Target, ketosteroid isomerase from Actinomycetes: MIDNATRLIMGDNTDRVADLYAEPTYVLHPLQPDIPPLITHDDFRRHGAALLERMGRPDSHRAVDIVVHATIDPELVVTEFRYETTLNGVIMVTPCVWVTRVREGRVVEARDYNGEPRPSGPTPGTR

Starting binder, a nanobody (VHH): QVQLVESGGGSVQAGGSLRLSCAASGRTSSILVMAWFRQAPGKERENVAVIIWESGSTYYAESVKGRFTISRDNAKNTVYLQMNSLKPEDTAVYYCAAIARVDSSSYSFRTEHYWGQGTQVTVSS

The site includes the target's loop residues Glu23 to Thr25, Pro37, Ile39 and Thr40, strand residues Tyr26, Arg101, Arg103, Glu109 and Arg111, and helix residues Asp43 and Arg46. Numbering is sequential along each chain, with no antibody scheme. All structures and binding outcomes here are computed predictions, not measurements. Each round mutates the parent, the best design so far.

What does Ile99Asp + Phe109Pro do in the binder's CDR3?

Prediction: Computed affinity is far lower, and the parent stays. Ile99 rests against target Pro24 and Tyr26, while Phe109 only grazes the site. The variant cannot be placed reliably. A charge on a nonpolar patch or a proline constraining the loop could be responsible.

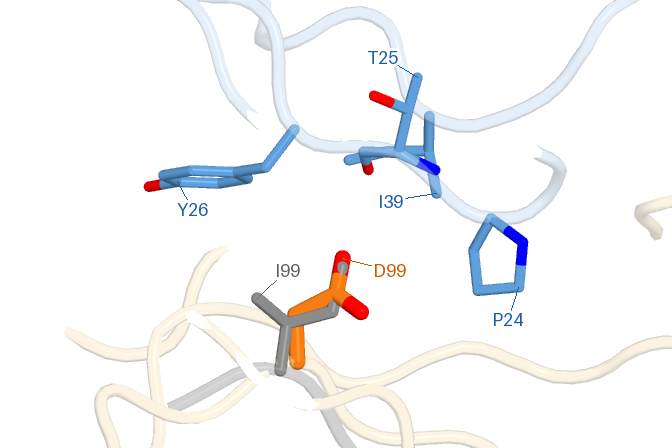
Ile99Asp beside target Pro24 and Tyr26, with the old side chain gray, the new one orange and target residues blue. Dashes in these pictures mark polar contacts in a single prediction; a bond that most other predictions lack is treated as absent in the text.

How does Tyr59Phe + Phe109Ile fare?

Prediction: Modelled binding is about the same, so neither mutation is kept. Either ring at CDR2 position 59 lies against target Pro36, and binder residue 109 remains at the fringe, near target Glu109 and Arg111. Neither the lost hydroxyl nor the lost ring seems essential.

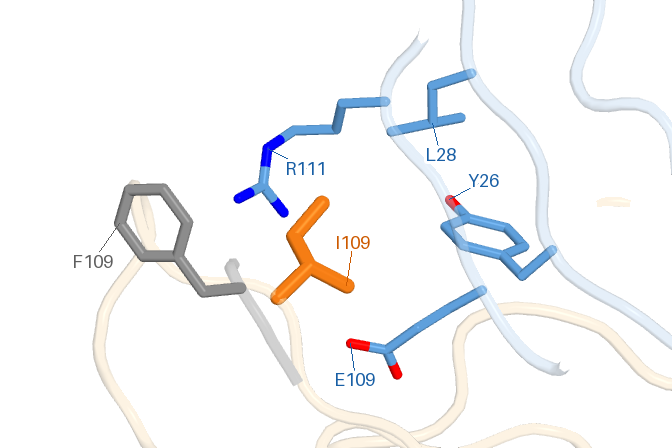
Phe109Ile with target Leu28, Glu109 and Arg111.

What follows from Leu32Ala + His113Tyr?

Prediction: The calculation strongly disfavors the pair. In the parent, CDR1 Leu32 meets target Tyr26, and CDR3 His113 meets target Pro24 and Val108. The variant has no dependable bound structure, so lost packing at 32 and crowding at 113 are only possibilities.

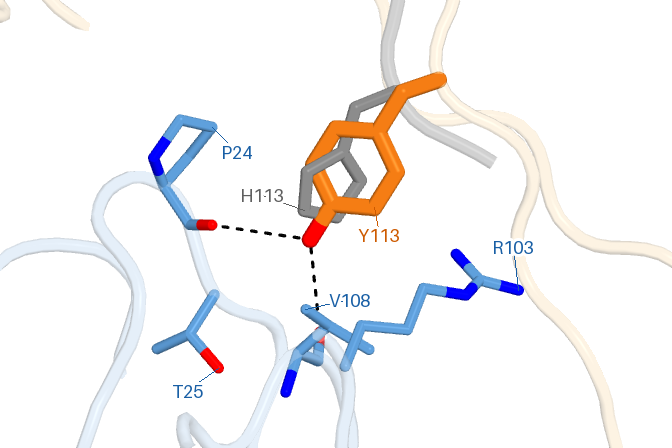
His113Tyr with target Pro24 and Val108.

Where does Phe109Arg + Thr111Tyr lead?

Prediction: The variant is expected to bind worse, and its position on the target is uncertain. The parent's Thr111 hydrogen-bonds to target Glu109 through both backbone and side chain. Tyrosine may not fit that geometry, and the new arginine may be repelled by the target's nearby arginines.

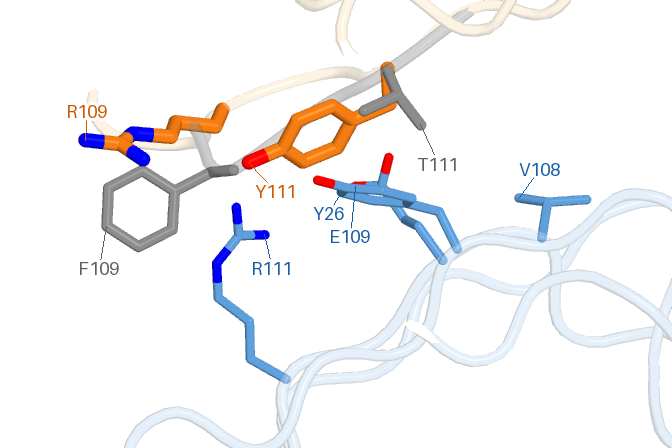
Phe109Arg + Thr111Tyr laid onto the parent's pose, near target Tyr26, Glu109 and Arg111.

What happens with Tyr59Phe + His113Thr?

Prediction: Computed affinity is far higher, and this becomes the parent. Binder residue 59 leaves target Pro36 and brushes Arg46. Thr113 keeps target Pro24 but gives up Val108. Since Tyr59Phe was part of an earlier neutral pair, a better fit of the compact threonine is a plausible cause, though neither mutation is tested alone.

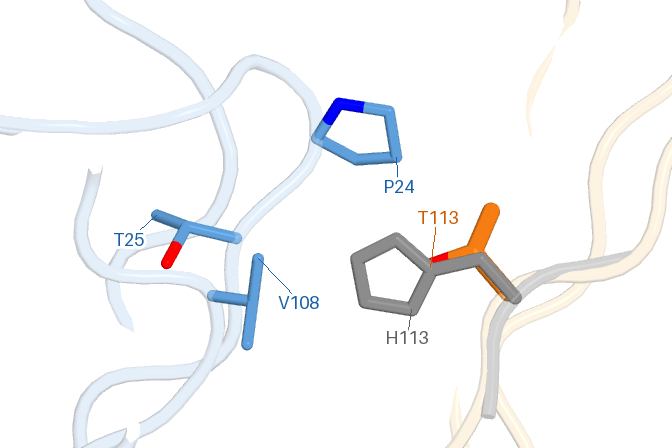
His113Thr with target Pro24, Thr25 and Val108.

What does Phe59Thr do on its own?

Prediction: The predicted effect is positive, and Thr59 is carried forward. The ring only skims target Arg46, while threonine lightly touches both Asp43 and Arg46. A small polar group probably suits this charged helix better than a hydrophobic ring with little to cover.

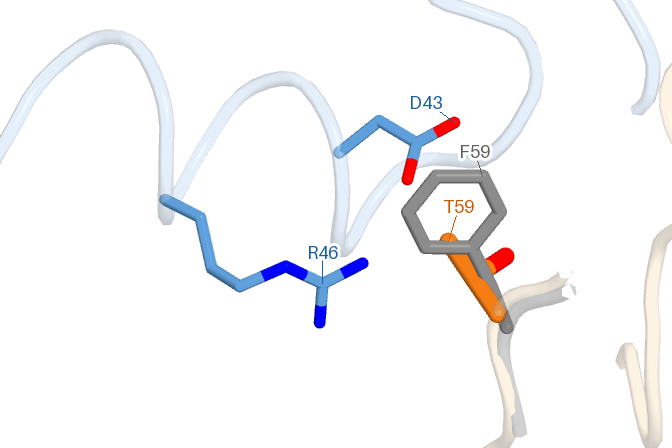
Phe59Thr with target Asp43 and Arg46.

How does CDR3 respond to Tyr107Asn + Phe109Gln?

Prediction: The calculation favors the pair, and both join the parent. Binder residue 107 makes no lasting target contact before or after. Phe109 by now lies against target Arg111, and glutamine does likewise. The contacts do not explain the gain, although polar side chains may suit this charged edge.

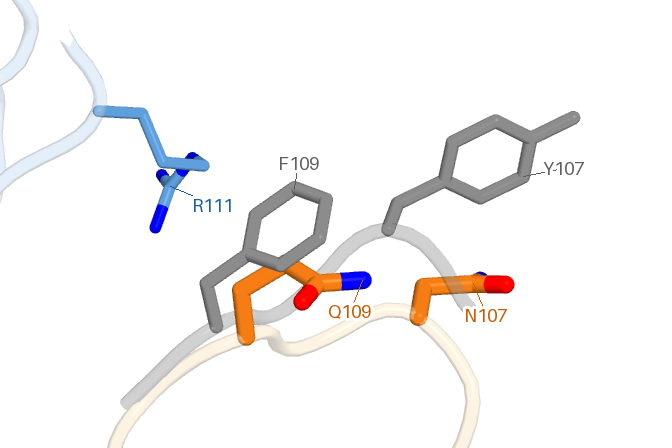
Tyr107Asn + Phe109Gln with target Arg111.

What comes of Val50Trp + Arg110Val?

Prediction: Modelled binding is far worse. CDR2 Val50 touches target Ile39, and tryptophan keeps that contact while adding packing and a hydrogen bond with Asp43. Val110 still meets target Arg101 and removes a positive charge close to Arg101 and Arg103. Despite these apparent gains, binder Thr111 loses the contact it now has with target Tyr26, which suggests that the interface shifts.

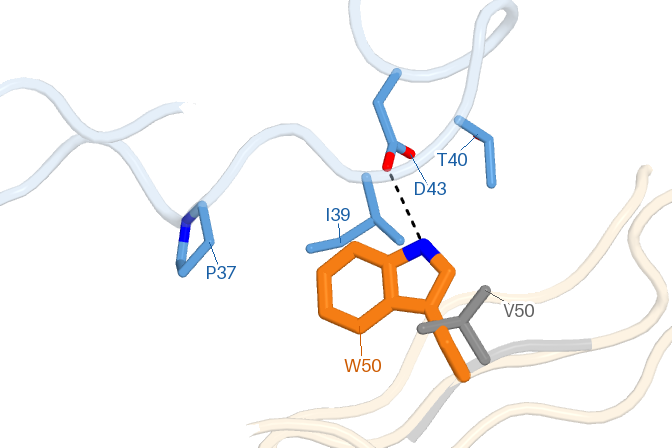
Val50Trp with target Ile39 and Asp43.

What about Leu32Trp + Thr111Arg?

Prediction: Predicted affinity is much lower. Both positions still touch target Tyr26. The new arginine keeps the backbone hydrogen bond to target Glu109, but loses threonine's side-chain bond and sits near the target's own Arg111. That exchange could be costly, as could the bulk at 32.

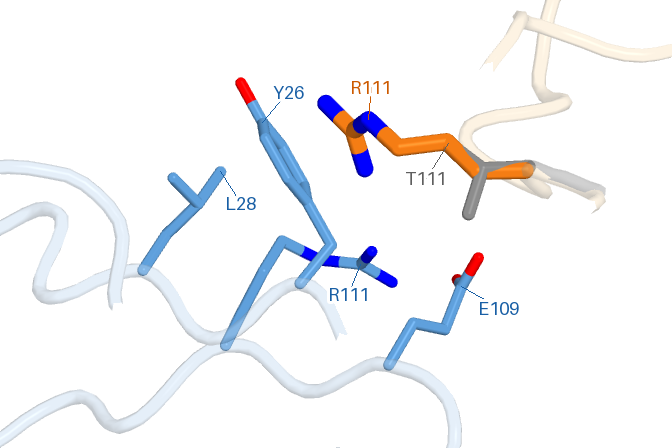
Thr111Arg with target Tyr26, Glu109 and Arg111.

How does Thr113Trp compare with the parent?

Prediction: It is predicted to bind worse. Tryptophan reaches beyond target Pro24 to Thr25 and Ile39, but binder Ile99 loses its hold on Pro24. The large ring seems to win its contacts at a neighbor's expense.

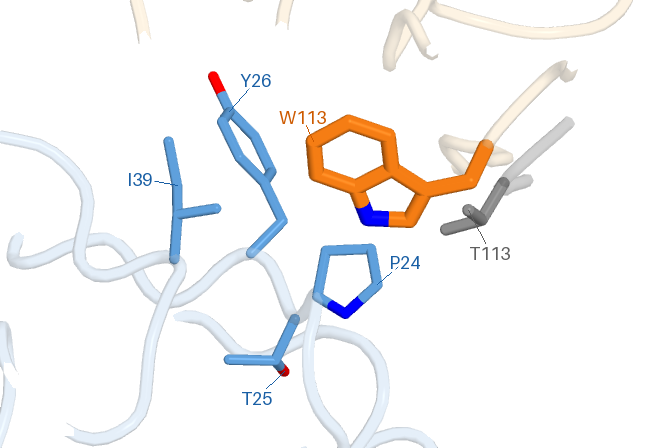
Thr113Trp with target Pro24, Thr25 and Ile39.

What is the effect of Glu112Phe?

Prediction: The computed effect is strongly negative, and no trustworthy complex emerges. The parent's Glu112, in CDR3, forms a salt bridge with target Arg103. Phenylalanine cannot, so this single mutation points to the charge pair as an anchor.

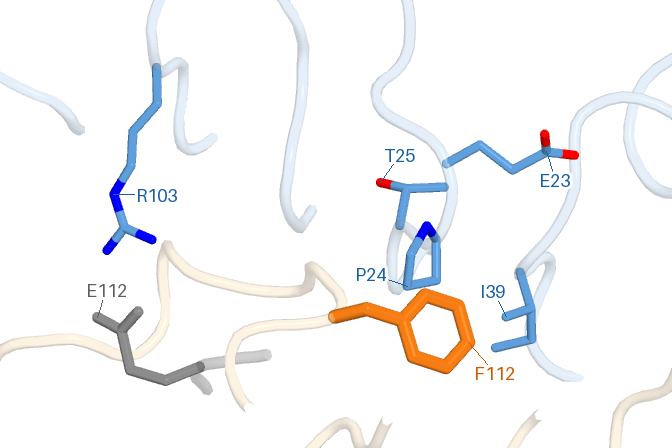
Glu112Phe laid onto the parent's pose, near target Pro24 and Arg103.

And Glu112Asp + Thr113Trp?

Prediction: The pair is heavily disfavored by the calculation. Asp112 keeps the bridge to target Arg103, and binder Gln109 gains a backbone hydrogen bond to target Arg111. However, Ile99 again loses target Pro24, and framework Phe37 loses target Glu23. The drop exceeds that for Thr113Trp alone, suggesting that the shorter acid holds its bridge at a cost to packing elsewhere.

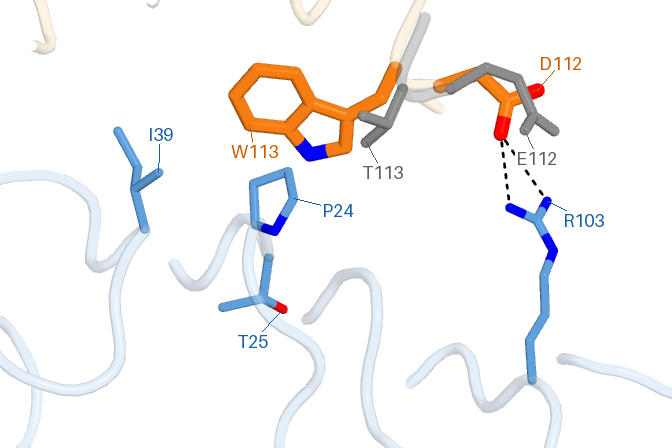
Glu112Asp + Thr113Trp with target Pro24, Ile39 and Arg103.

What does Ile52Glu + Thr59Val do in CDR2?

Prediction: Expected affinity is lower. Residue 52 still lies on target Pro37, and residue 59 still skims target Asp43 and Arg46, so the contacts give no clear reason. Glutamate may be a poorer partner for proline's nonpolar ring, and valine lacks a hydroxyl to offer the charged helix.

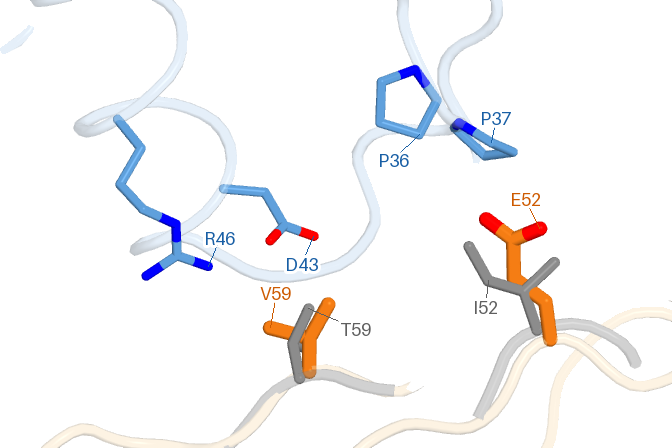
Ile52Glu + Thr59Val with target Pro37, Asp43 and Arg46.

How does Ile99Val turn out?

Prediction: Computed binding is essentially unchanged, and the parent keeps isoleucine. Valine, one carbon smaller, holds target Pro24 and Tyr26 but no longer reaches Ile39. That last contact appears dispensable, perhaps because binder Val33 and Val50 also cover it.

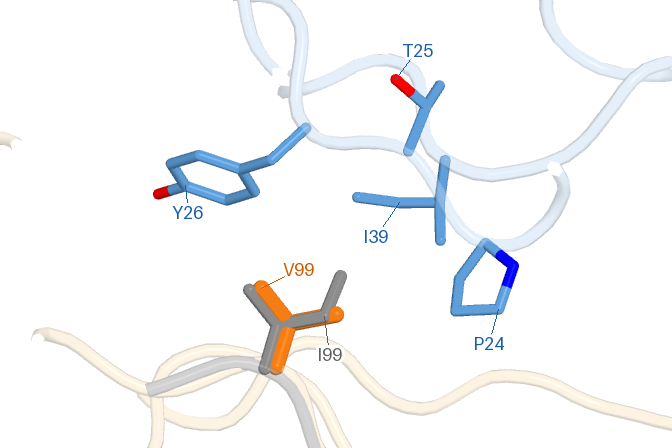
Ile99Val with target Pro24, Tyr26 and Ile39.

What results from Leu32Phe + Arg110Trp?

Prediction: The variant is predicted to bind far worse. Phe32 stays on target Tyr26. Trp110 removes the like-charge pairing and spreads over target Leu76, Val99, Arg101 and Glu109, while binder Thr111 adds packing on that glutamate. These contacts do not account for the loss, and either mutation could cause it.

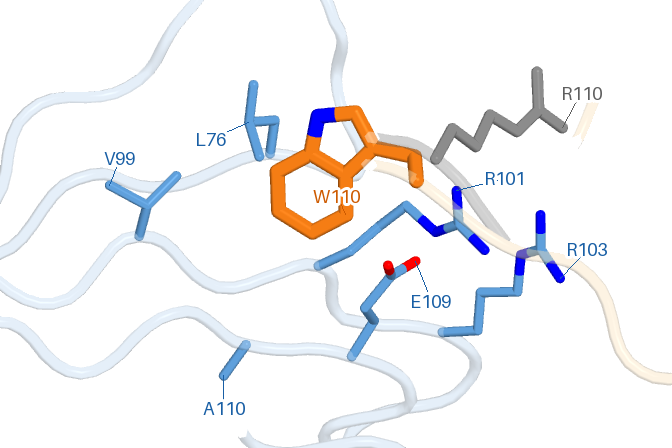
Arg110Trp with target Leu76, Val99, Arg101 and Glu109.

The best design overall carries Tyr59Thr + Tyr107Asn + Phe109Gln + His113Thr. Its interface is modelled with confidence, and its predicted affinity is far higher than that of the start.

Final sequence: QVQLVESGGGSVQAGGSLRLSCAASGRTSSILVMAWFRQAPGKERENVAVIIWESGSTTYAESVKGRFTISRDNAKNTVYLQMNSLKPEDTAVYYCAAIARVDSSSNSQRTETYWGQGTQVTVSS

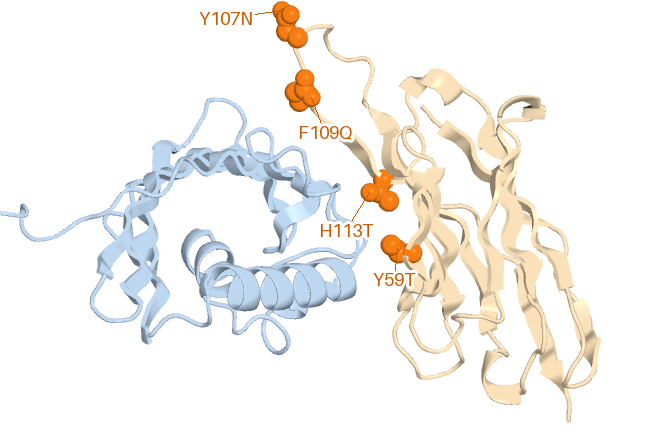
The whole final complex, with the target pale blue, the binder pale orange and side chains that differ from the start as orange spheres.

For this target, the predictions favor moderately sized nonpolar side chains at binder Leu32, Val33, Val50, Ile52 and Ile99, covering target Pro24, Tyr26, Pro37 and Ile39. Valine also serves at 99. Framework Phe37 and Trp115 add packing on target Pro24, and Asn47 meets target Thr40. The apparent polar anchors are Thr111, hydrogen-bonded to target Glu109, and Glu112, paired with target Arg103. Threonine is favored at binder positions 59 and 113, as are Asn107 and Gln109 together.

The predictions disfavor tryptophan at binder position 113 and phenylalanine at 112. They also disfavor every pair that puts an acid at 52 or 99 or replaces Leu32, Val50, Arg110 or Thr111, although the individual effects there are unresolved. Above all, they caution against adding bulk just to gain contacts, since larger side chains repeatedly touch more of this target in designs with lower predicted affinity.